Tuning a nanobody against a GntR-type protein

The target is an HTH gntR-type domain-containing protein from a Chloroflexota bacterium.

Target sequence: MKMNKVDTEKAYHLLWERITSLELEPGEILDIAALADELGFSQTSIREALRLLIHDHLVEAPPRGLYVAGLKFSDLEKISTVRLNLETLAAQQAARHATKDDLVILQMLCEEIAQDTRELFTLDQRFHQAIAQAAHNNYLADTLQQLYGLSKRLWFLALPYLDFLPSAVKSHVNLVEAIRHQDETLSMEIMQKHIEEFYLKIKDVIQEKELVEKK

Starting nanobody, numbered sequentially along the chain: QVQLQESGGGLVQPGGSLRLSCAASGFTDSIILMGWFRQAPGKEREFVAASNVIFGYTNYADSVKGRFTISTDNAKNTVYLQMNSLNSGDTAVYYCAAVTLPLSSSLVLRPNLYWGQGTQVTVSS

Predicted structure:
């Protein structure tokens, strides 16, 4: 039977969104037949989408079945450490390689004003995707997308307890101007501070509210 | 076929008003932003206004704040630019822009930028 790549991609995105938004909870069992029926895809398409999600570390496949990957507090620091360095590199490379069209996209995205923390995360996602694109290195962009999915679960877990973070919006505007002026060092510095501020805030909330298992 | 179609340009006297429209058709990806840029003869294309399709927020270039208003009709995938108190500095070709997130990528969600063909606005006595 020939696999439908479009259906596999649609199933992947739907499952990715449900997992990263915590609609499918960490540790939840994933039944291929039930998901196929619910989402309206073939079992082959669901199976292939889940294989991609295993590669993303969002799904685990121990011998007894398929599960949404667990969340561990130690993962927050490990993911954030890698993300910090790669996003900082992406900002540097964007300052070096951004095209005029990249700058148009960044300009249109950077002046968004979030009304609450959920909107801030959505705007942040789109902005970081645009920075990664402006770096013009698909290996960097692909890796950052994977890390974003892993990070998003931890951020959404903390979401109900977060204060509004207007400084992150200002960081986006400053970063776009640094990139426009091809200032690699300033672009790196702004991105580094942006990621560190998010990490510290999320870490404090997760620890204070005991939102994941301690290890 | 992906298309952004501007309309509403024309000749207007200083102090007058125009309303530009841009209709988006043929898009299979999600449009997340729509906006307007303009290009005067001999100048670089410059930002005018943008609207976030999902949250409805707007922003404007300093040179047009208070005079121009961007709005959207999400049901029709159409963005409007109401331009009031026009002056000769507003003479330009106005381009519609749309930013999408491509849903067909299995691994990377990156924005794409699309442009309309432009509509001429001329402010002269």
């Amino acid at each position: 039977m020939k696999m439908n790549k479009v259906d596999t991609e649609k199933a992947y995105h739907l499952l990715w969104e449900r997992i990263t938004s915590l609609e499918l909870e960490p540790g939840e069992i994933l039944d291929i037949a039930a998901l196929a029926d619910e989402l309206g895809f073939s079992q082959t398409s669901i199976r292939e989408a889940l294989r991609l999600l295993i590669h993303d570390h969002l799904v685990e496949a121990p011998p007894r079945g398929l599960y949404v990957a667990g969340l561990k507090f130690s993962d927050l620091e490990k993911i954030s450490t890698v993300r910090l360095n790669l996003e900082t590199l992406a900002a540097q490379q964007a300052a070096r390689h951004a095209t005029k069209d990249d700058l148009v996209i960044l300009q249109m995205l950077c002046e968004e004003i979030a009304q609450d923390t959920r909107e801030l995360f959505t705007l942040d996602q789109r902005f970081h995707q645009a920075i990664a694109q402006a770096a013009h290195n698909n290996y960097l962009a692909d890796t950052l997308q994977q890390l974003y999915g892993l990070s998003k679960r931890l951020w959404f877990l903390a979401l109900p307890y977060l204060d509004f973070l207007p400084s992150a919006v200002k960081s986006h505007v400053n970063l776009v101007e640094a990139i426009r002026h091809q200032d690699e060092t300033l672009s790196m510095e702004i991105m580094q501070k942006h990621i560190e501020e998010f990490y510290l805030k999320i870490k404090d909330v997760i620890q204070e509210k005991e939102l994941v298992e301690k290890k | 076929q992906v298309q952004l179609q501007e309309s509403g340009g024309g000749l207007v006297q200083p102090g007058g008003s125009l309303r530009l429209s841009c209709a988006a058709s043929g898009f299979t990806d999600s449009i997340i932003l729509m906006g307007w840029f303009r290009q005067a003869p001999g100048k670089e294309r410059e930002f005018v206004a943008a609207s976030n399709v999902i949250f409805g927020y707007t922003n404007y270039a300093d040179s047009v704040k208070g005079r121009f208003t961007i709005s959207t009709d999400n049901a029709k995938n159409t963005v409007y630019l109401q331009m009031n108190s026009l002056n000769s500095g507003d003479t330009a070709v106005y381009y519609c822009a749309a930013v999408t997130l491509p849903l067909s990528s299995s691994l990377v969600l990156r924005p794409n930028l699309y442009w309309g063909q432009g509509t001429q606005v001329t402010v002269s006595s």

Every structure and outcome here comes from computation rather than measurement.

What happens when the nanobody takes G35S and F55E? G35 in CDR1 grazes the target's M108, while F55 in CDR2 rests against target E119, T122 and L123.

Result: The pair is predicted to impair binding, so the starting sequence remains the working design. No reliable pose emerges, but replacing an aromatic ring with a negative charge beside E119 plausibly trades packing for repulsion.

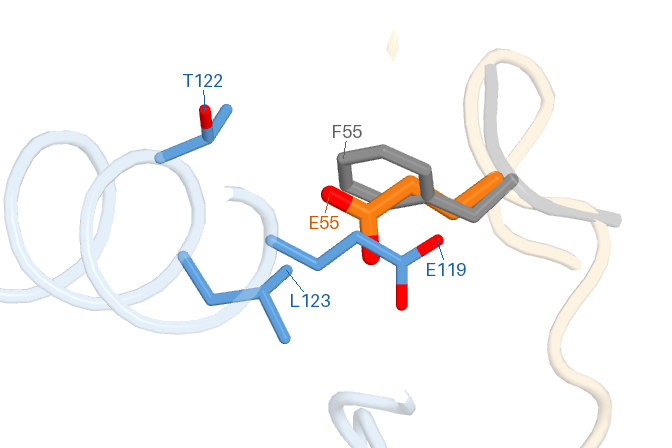
F55E laid onto the earlier pose, with the old side chain gray, the new one orange and target E119, T122 and L123 blue. Each close-up shows one of several predicted models, with close polar atoms joined by dashes; the text follows the consensus of the predictions, so the two can differ.

What about L33P with A97G? L33 in CDR1 lies against target M108, L109 and E112, and A97 in CDR3 just reaches M108.

Result: This variant is expected to reduce affinity, and its placement is uncertain. Proline may distort the backbone, and glycine may loosen it.

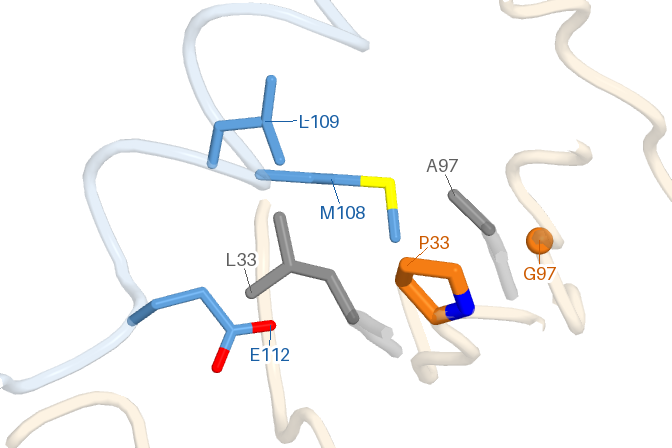
L33P and A97G near target M108, L109 and E112.

How do V99I and L109Y fare in CDR3? V99 contacts target I105 and M108, and the nanobody's L109 meets target Q129.

Result: They are predicted to improve binding, and both enter the working design. Each keeps its partners, while nanobody N59 gains a hydrogen bond to target E111. The larger side chains may fill the interface better, though neither can be credited alone.

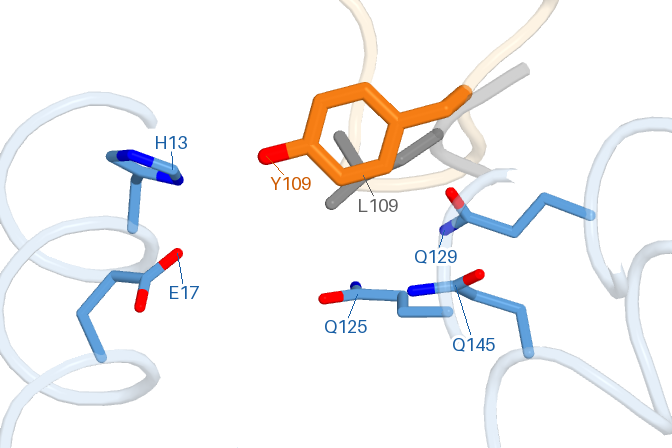
L109Y among target H13, E17, Q125, Q129 and Q145.

What follows from N52L and I99K? N52 in CDR2 hydrogen-bonds to target E112, and I99 sits against target I105 and M108.

Result: The substitutions are predicted to destabilize the complex severely and are dropped. There is no dependable pose, but leucine's side chain cannot make that hydrogen bond, and lysine would bring a charge to a hydrophobic patch.

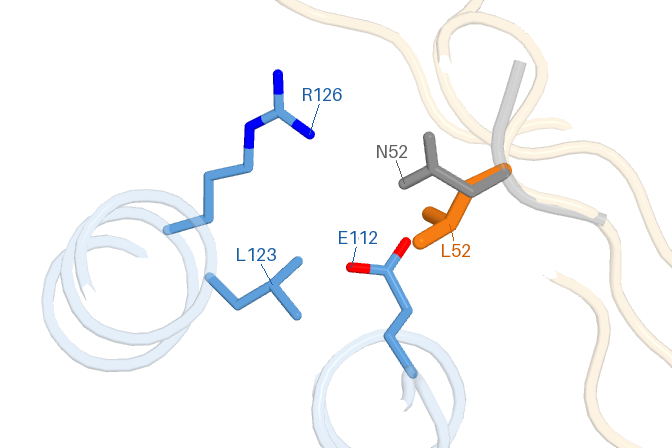
N52L laid onto the earlier pose, beside target E112, L123 and R126.

What do L33I, F55L, V108P and L113V do together? L33 covers target M108, L109 and E112, and F55 covers E119, T122 and L123. In CDR3, V108 brushes target D142 and Q145, and L113 contacts target D101, V104 and I105.

Result: The set is predicted to be very harmful and is discarded. It cannot be placed with confidence. All four positions stay hydrophobic, suggesting that shape matters as well as greasiness.

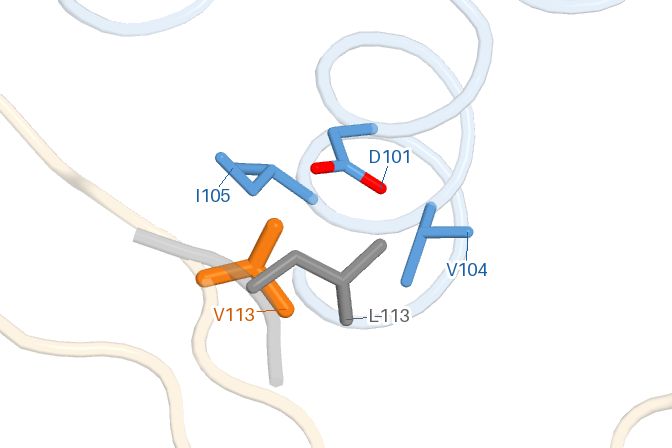
L113V next to target D101, V104 and I105.

How does the interface respond to Y57R and L101Y? Y57 in CDR2 touches target I113 and Q115 and hydrogen-bonds to E119. L101 in CDR3 only skims target R126.

Result: This pair is expected to enhance affinity greatly and joins the working design. R57 forms a salt bridge with E119 and a hydrogen bond to Q115. Y101 lies against target R126 and Q129 and hydrogen-bonds to the R126 backbone. Nanobody L103, L107 and V108 also pick up target Y12, L52 and A141, respectively. Charge pairing and broader CDR3 contact probably both contribute.

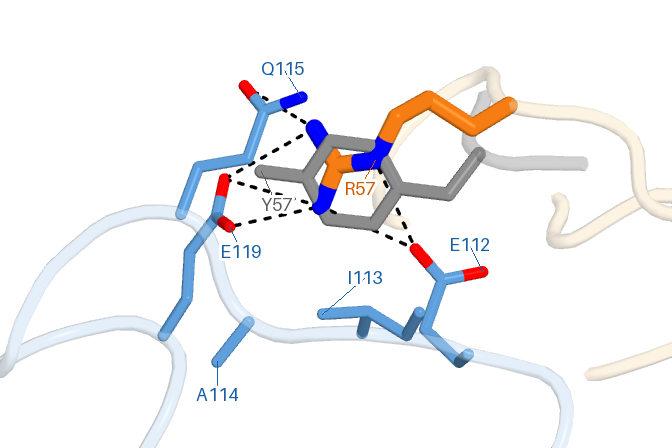
Y57R with target E112, I113, A114, Q115 and E119.

What comes of L33I, A50Y, Y101H and Y109D? L33 touches target M108 and L109, A50 in CDR2 grazes M108, and Y101 engages R126 and Q129. Y109 now hydrogen-bonds to target H13 and also contacts W16, Q129 and Q145.

Result: The combination is predicted to diminish binding and is set aside. The pose shifts. Y50 hydrogen-bonds to target E112 and H101 to Q129, but I33 retains only M108, and D109 has no lasting partner. Lost aromatic packing may outweigh the new bonds.

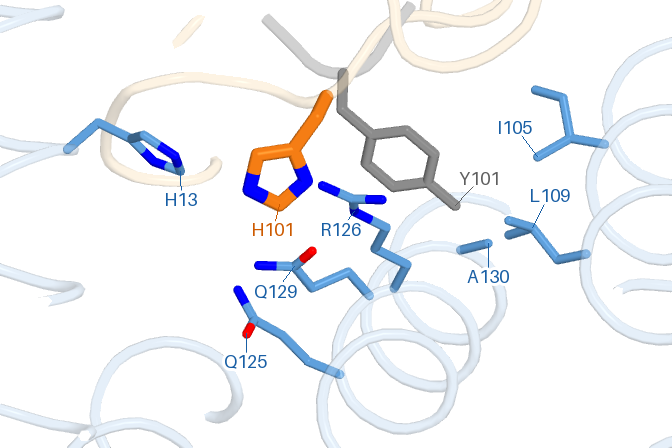
Y101H amid target residues including R126, Q129 and A130.

What if CDR3 takes S104L and L107N? S104 makes glancing contact with target E9, while L107 leans on target Y12 and L52.

Result: The variant is predicted to be harmful, leaving the working design unchanged. L104 finds no stable contact, and N107 keeps Y12 but loses L52. Nanobody L103 also leaves Y12, so a polar residue at 107 may weaken this hydrophobic cluster.

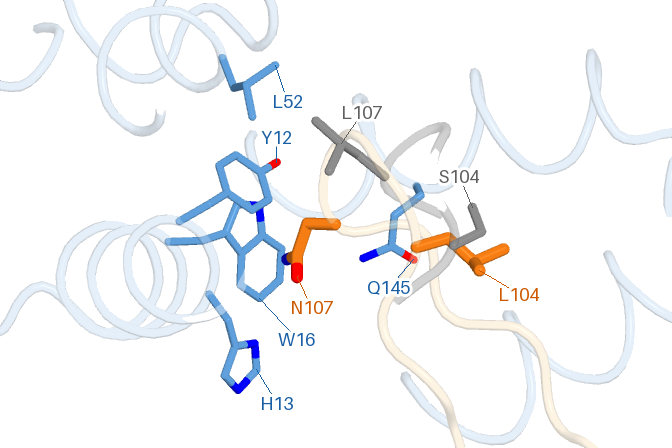
L107N and S104L with target Y12, H13, W16, L52 and Q145.

How do two tyrosines, F55Y and V108Y, affect things? F55 contacts target E119, T122 and L123, and V108 sits against target A141, D142 and Q145.

Result: They are expected to reduce affinity, and neither is kept. Y108 preserves valine's partners, whereas Y55 holds only E119. That hints at a poor fit for the added hydroxyl at 55, although bulk at 108 could also matter.

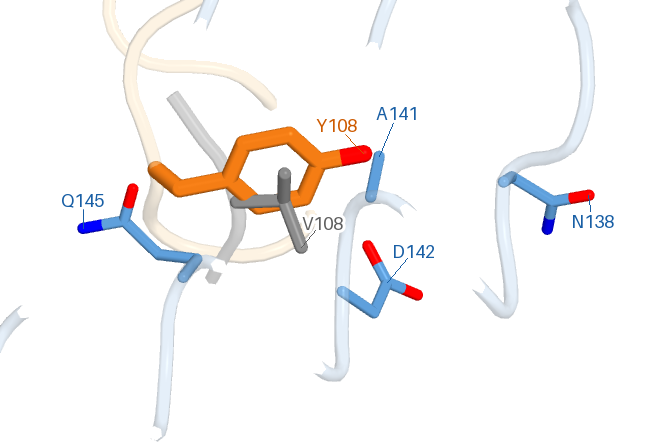
V108Y beside target N138, A141, D142 and Q145.

What is the effect of I32V with Y109D? I32 in CDR1 touches target R126, and Y109 spans target H13, W16, Q129 and Q145.

Result: This variant is predicted to impair binding sharply and is dropped. V32 still reaches R126, but D109 keeps only Q145, and nanobody L103 and L107 lose their hold on the target. The tyrosine ring likely anchors this stretch of CDR3.

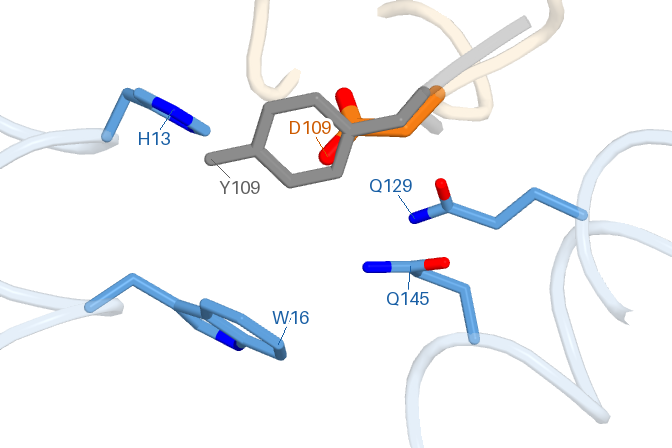
Y109D facing target H13, W16, Q129 and Q145.

And Y109T with L113N? Y109 hydrogen-bonds to target H13 and lies against W16, Q129 and Q145, while L113 covers target D101, V104 and I105.

Result: Together they are predicted to destabilize the complex greatly, so the working design stands. No trustworthy pose is available, but removing a large ring and making a hydrophobic contact polar could undermine two patches at once.

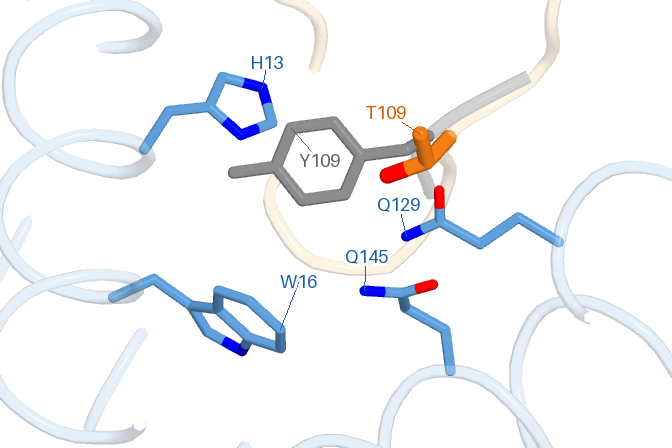
Y109T with target H13, W16, Q129 and Q145.

Where do I32T and R110D lead? I32 rests on target R126. R110 in CDR3 hydrogen-bonds to target Q133 and N138 and forms a salt bridge with D142.

Result: The pair is expected to reduce affinity substantially and is rejected. T32 has no persistent contact, and D110 merely touches Q133. Reversing the charge near D142 probably turns attraction into repulsion, on top of the packing lost at 32.

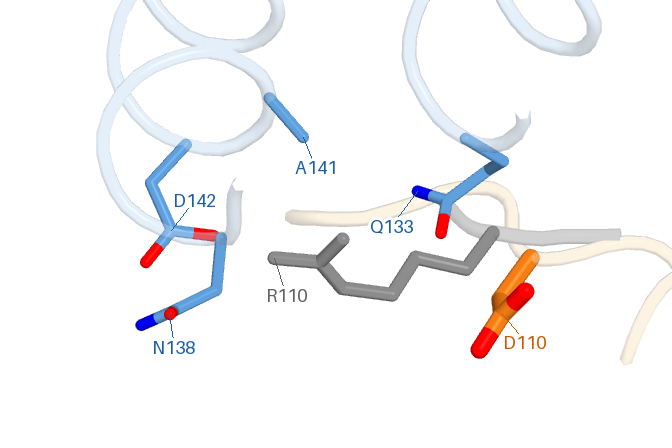
R110D near target Q133, N138, A141 and D142.

What happens with N52S, I54D, P102S and V108T? N52 hydrogen-bonds to target E112, and V108 contacts target A141, D142 and Q145. Neither I54 in CDR2 nor P102 in CDR3 has a regular partner.

Result: The set is predicted to boost binding, and all four pass into the working design. S52 keeps the E112 bond, D54 forms a salt bridge with target R126, and T108 adds a hydrogen bond to D142, while S102 stays unengaged. The new polar pairings are plausible contributors, with threonine supplying a hydroxyl in a valine-like shape.

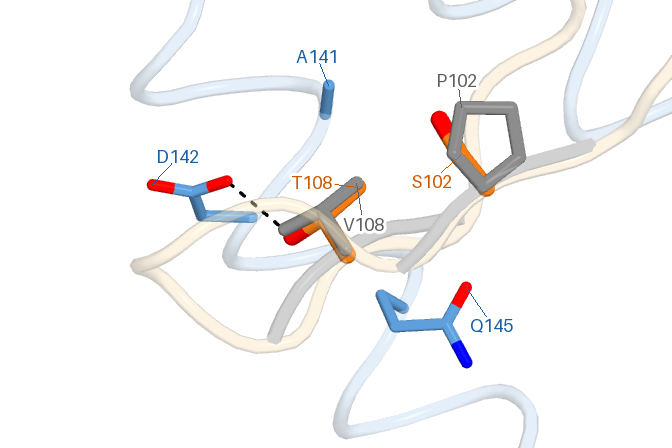
V108T and P102S with target A141, D142 and Q145.

How about N59V and T108L? N59 in CDR2 hydrogen-bonds to both the backbone and side chain of target E111. T108 bonds to target D142 and touches A141 and Q145.

Result: These substitutions are predicted to diminish binding and are left out. V59 contacts target E111 and I113, and L108 retains only A141. Neither side chain can hydrogen-bond, which likely makes them poor partners for these acidic residues.

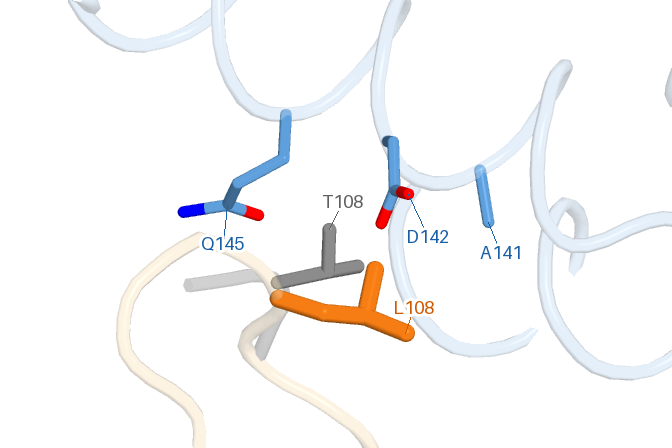
T108L alongside target A141, D142 and Q145.

What do L33M and D54E bring? L33 lies against target M108, L109 and E112, and D54 pairs with target R126.

Result: The variant is predicted to be harmless but no real gain, so the working design stays. M33 keeps M108 and L109, and E54 preserves the salt bridge. Both positions appear to tolerate a longer side chain of similar chemistry.

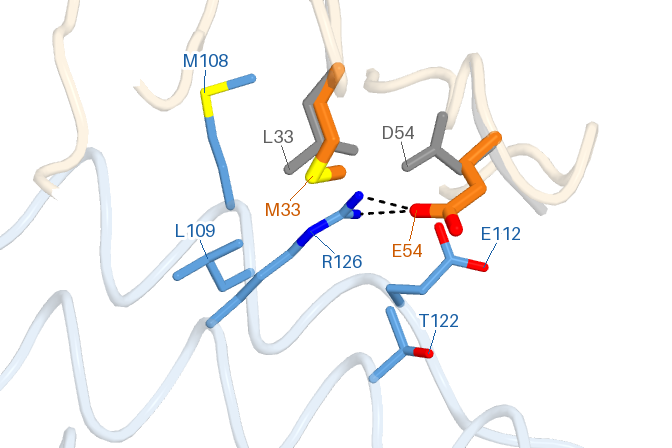
L33M and D54E with target M108, L109, E112, T122 and R126.

How does the design fare with I32P and F55H? I32 contacts target R126, and F55 now reaches target E112, A114, E119, T122 and L123.

Result: The pair is predicted to impair binding and is not adopted. P32 only grazes E112 and R126, while H55 hydrogen-bonds to E119 but loses the other partners. Nanobody Y101 also loses its bond to the R126 backbone. One new hydrogen bond seems a poor exchange for broad packing.

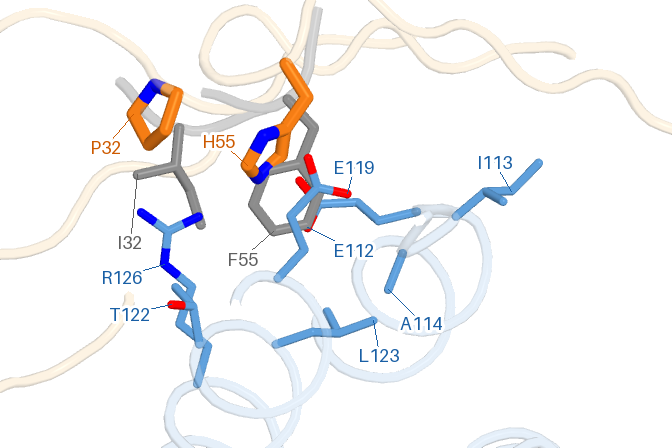
F55H and I32P among target residues including E119, T122, L123 and R126.

The best design overall carries N52S, I54D, Y57R, V99I, L101Y, P102S, V108T and L109Y. Together they are expected to enhance affinity greatly over the start, and the interface is modelled with confidence.

Final sequence: QVQLQESGGGLVQPGGSLRLSCAASGFTDSIILMGWFRQAPGKEREFVAASSVDFGRTNYADSVKGRFTISTDNAKNTVYLQMNSLNSGDTAVYYCAAITYSLSSSLTYRPNLYWGQGTQVTVSS

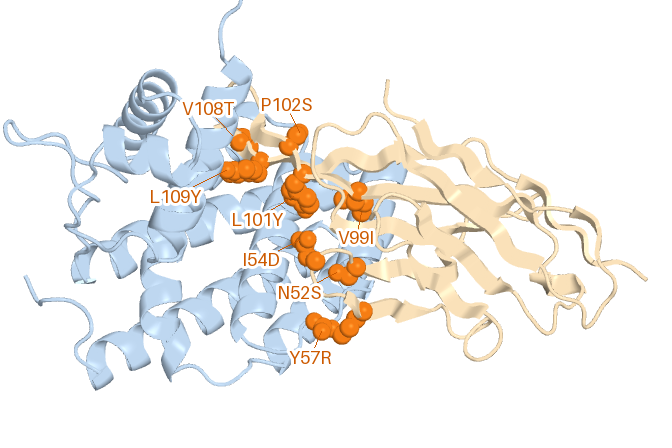
The final complex, with the target pale blue, the nanobody pale orange and side chains that differ from the start as orange spheres.

For this target, the predictions favor a hydrophobic core, with nanobody L33, I99, P111, L113 and framework F37 and W115 covering the helix that bears target V104, I105 and M108. Around it they favor aromatic rings: F55 against target T122 and L123, Y101 against R126 and Q129, and Y109 against H13 and W16. Nanobody L107 extends the nonpolar contact to target Y12 and L52.

The target's charged residues are best met with complementary partners: nanobody R57 for E119, R110 for D142, an acid at 54 for R126, and small hydrogen-bond donors at 52, 59 and 108 for E112, E111 and D142. The predictions argue against charged or polar residues in the core, acids at 109 or 110, proline at 32 or 33, and each replacement tried for F55. Because substitutions always come in groups here, these preferences for single positions remain inferences.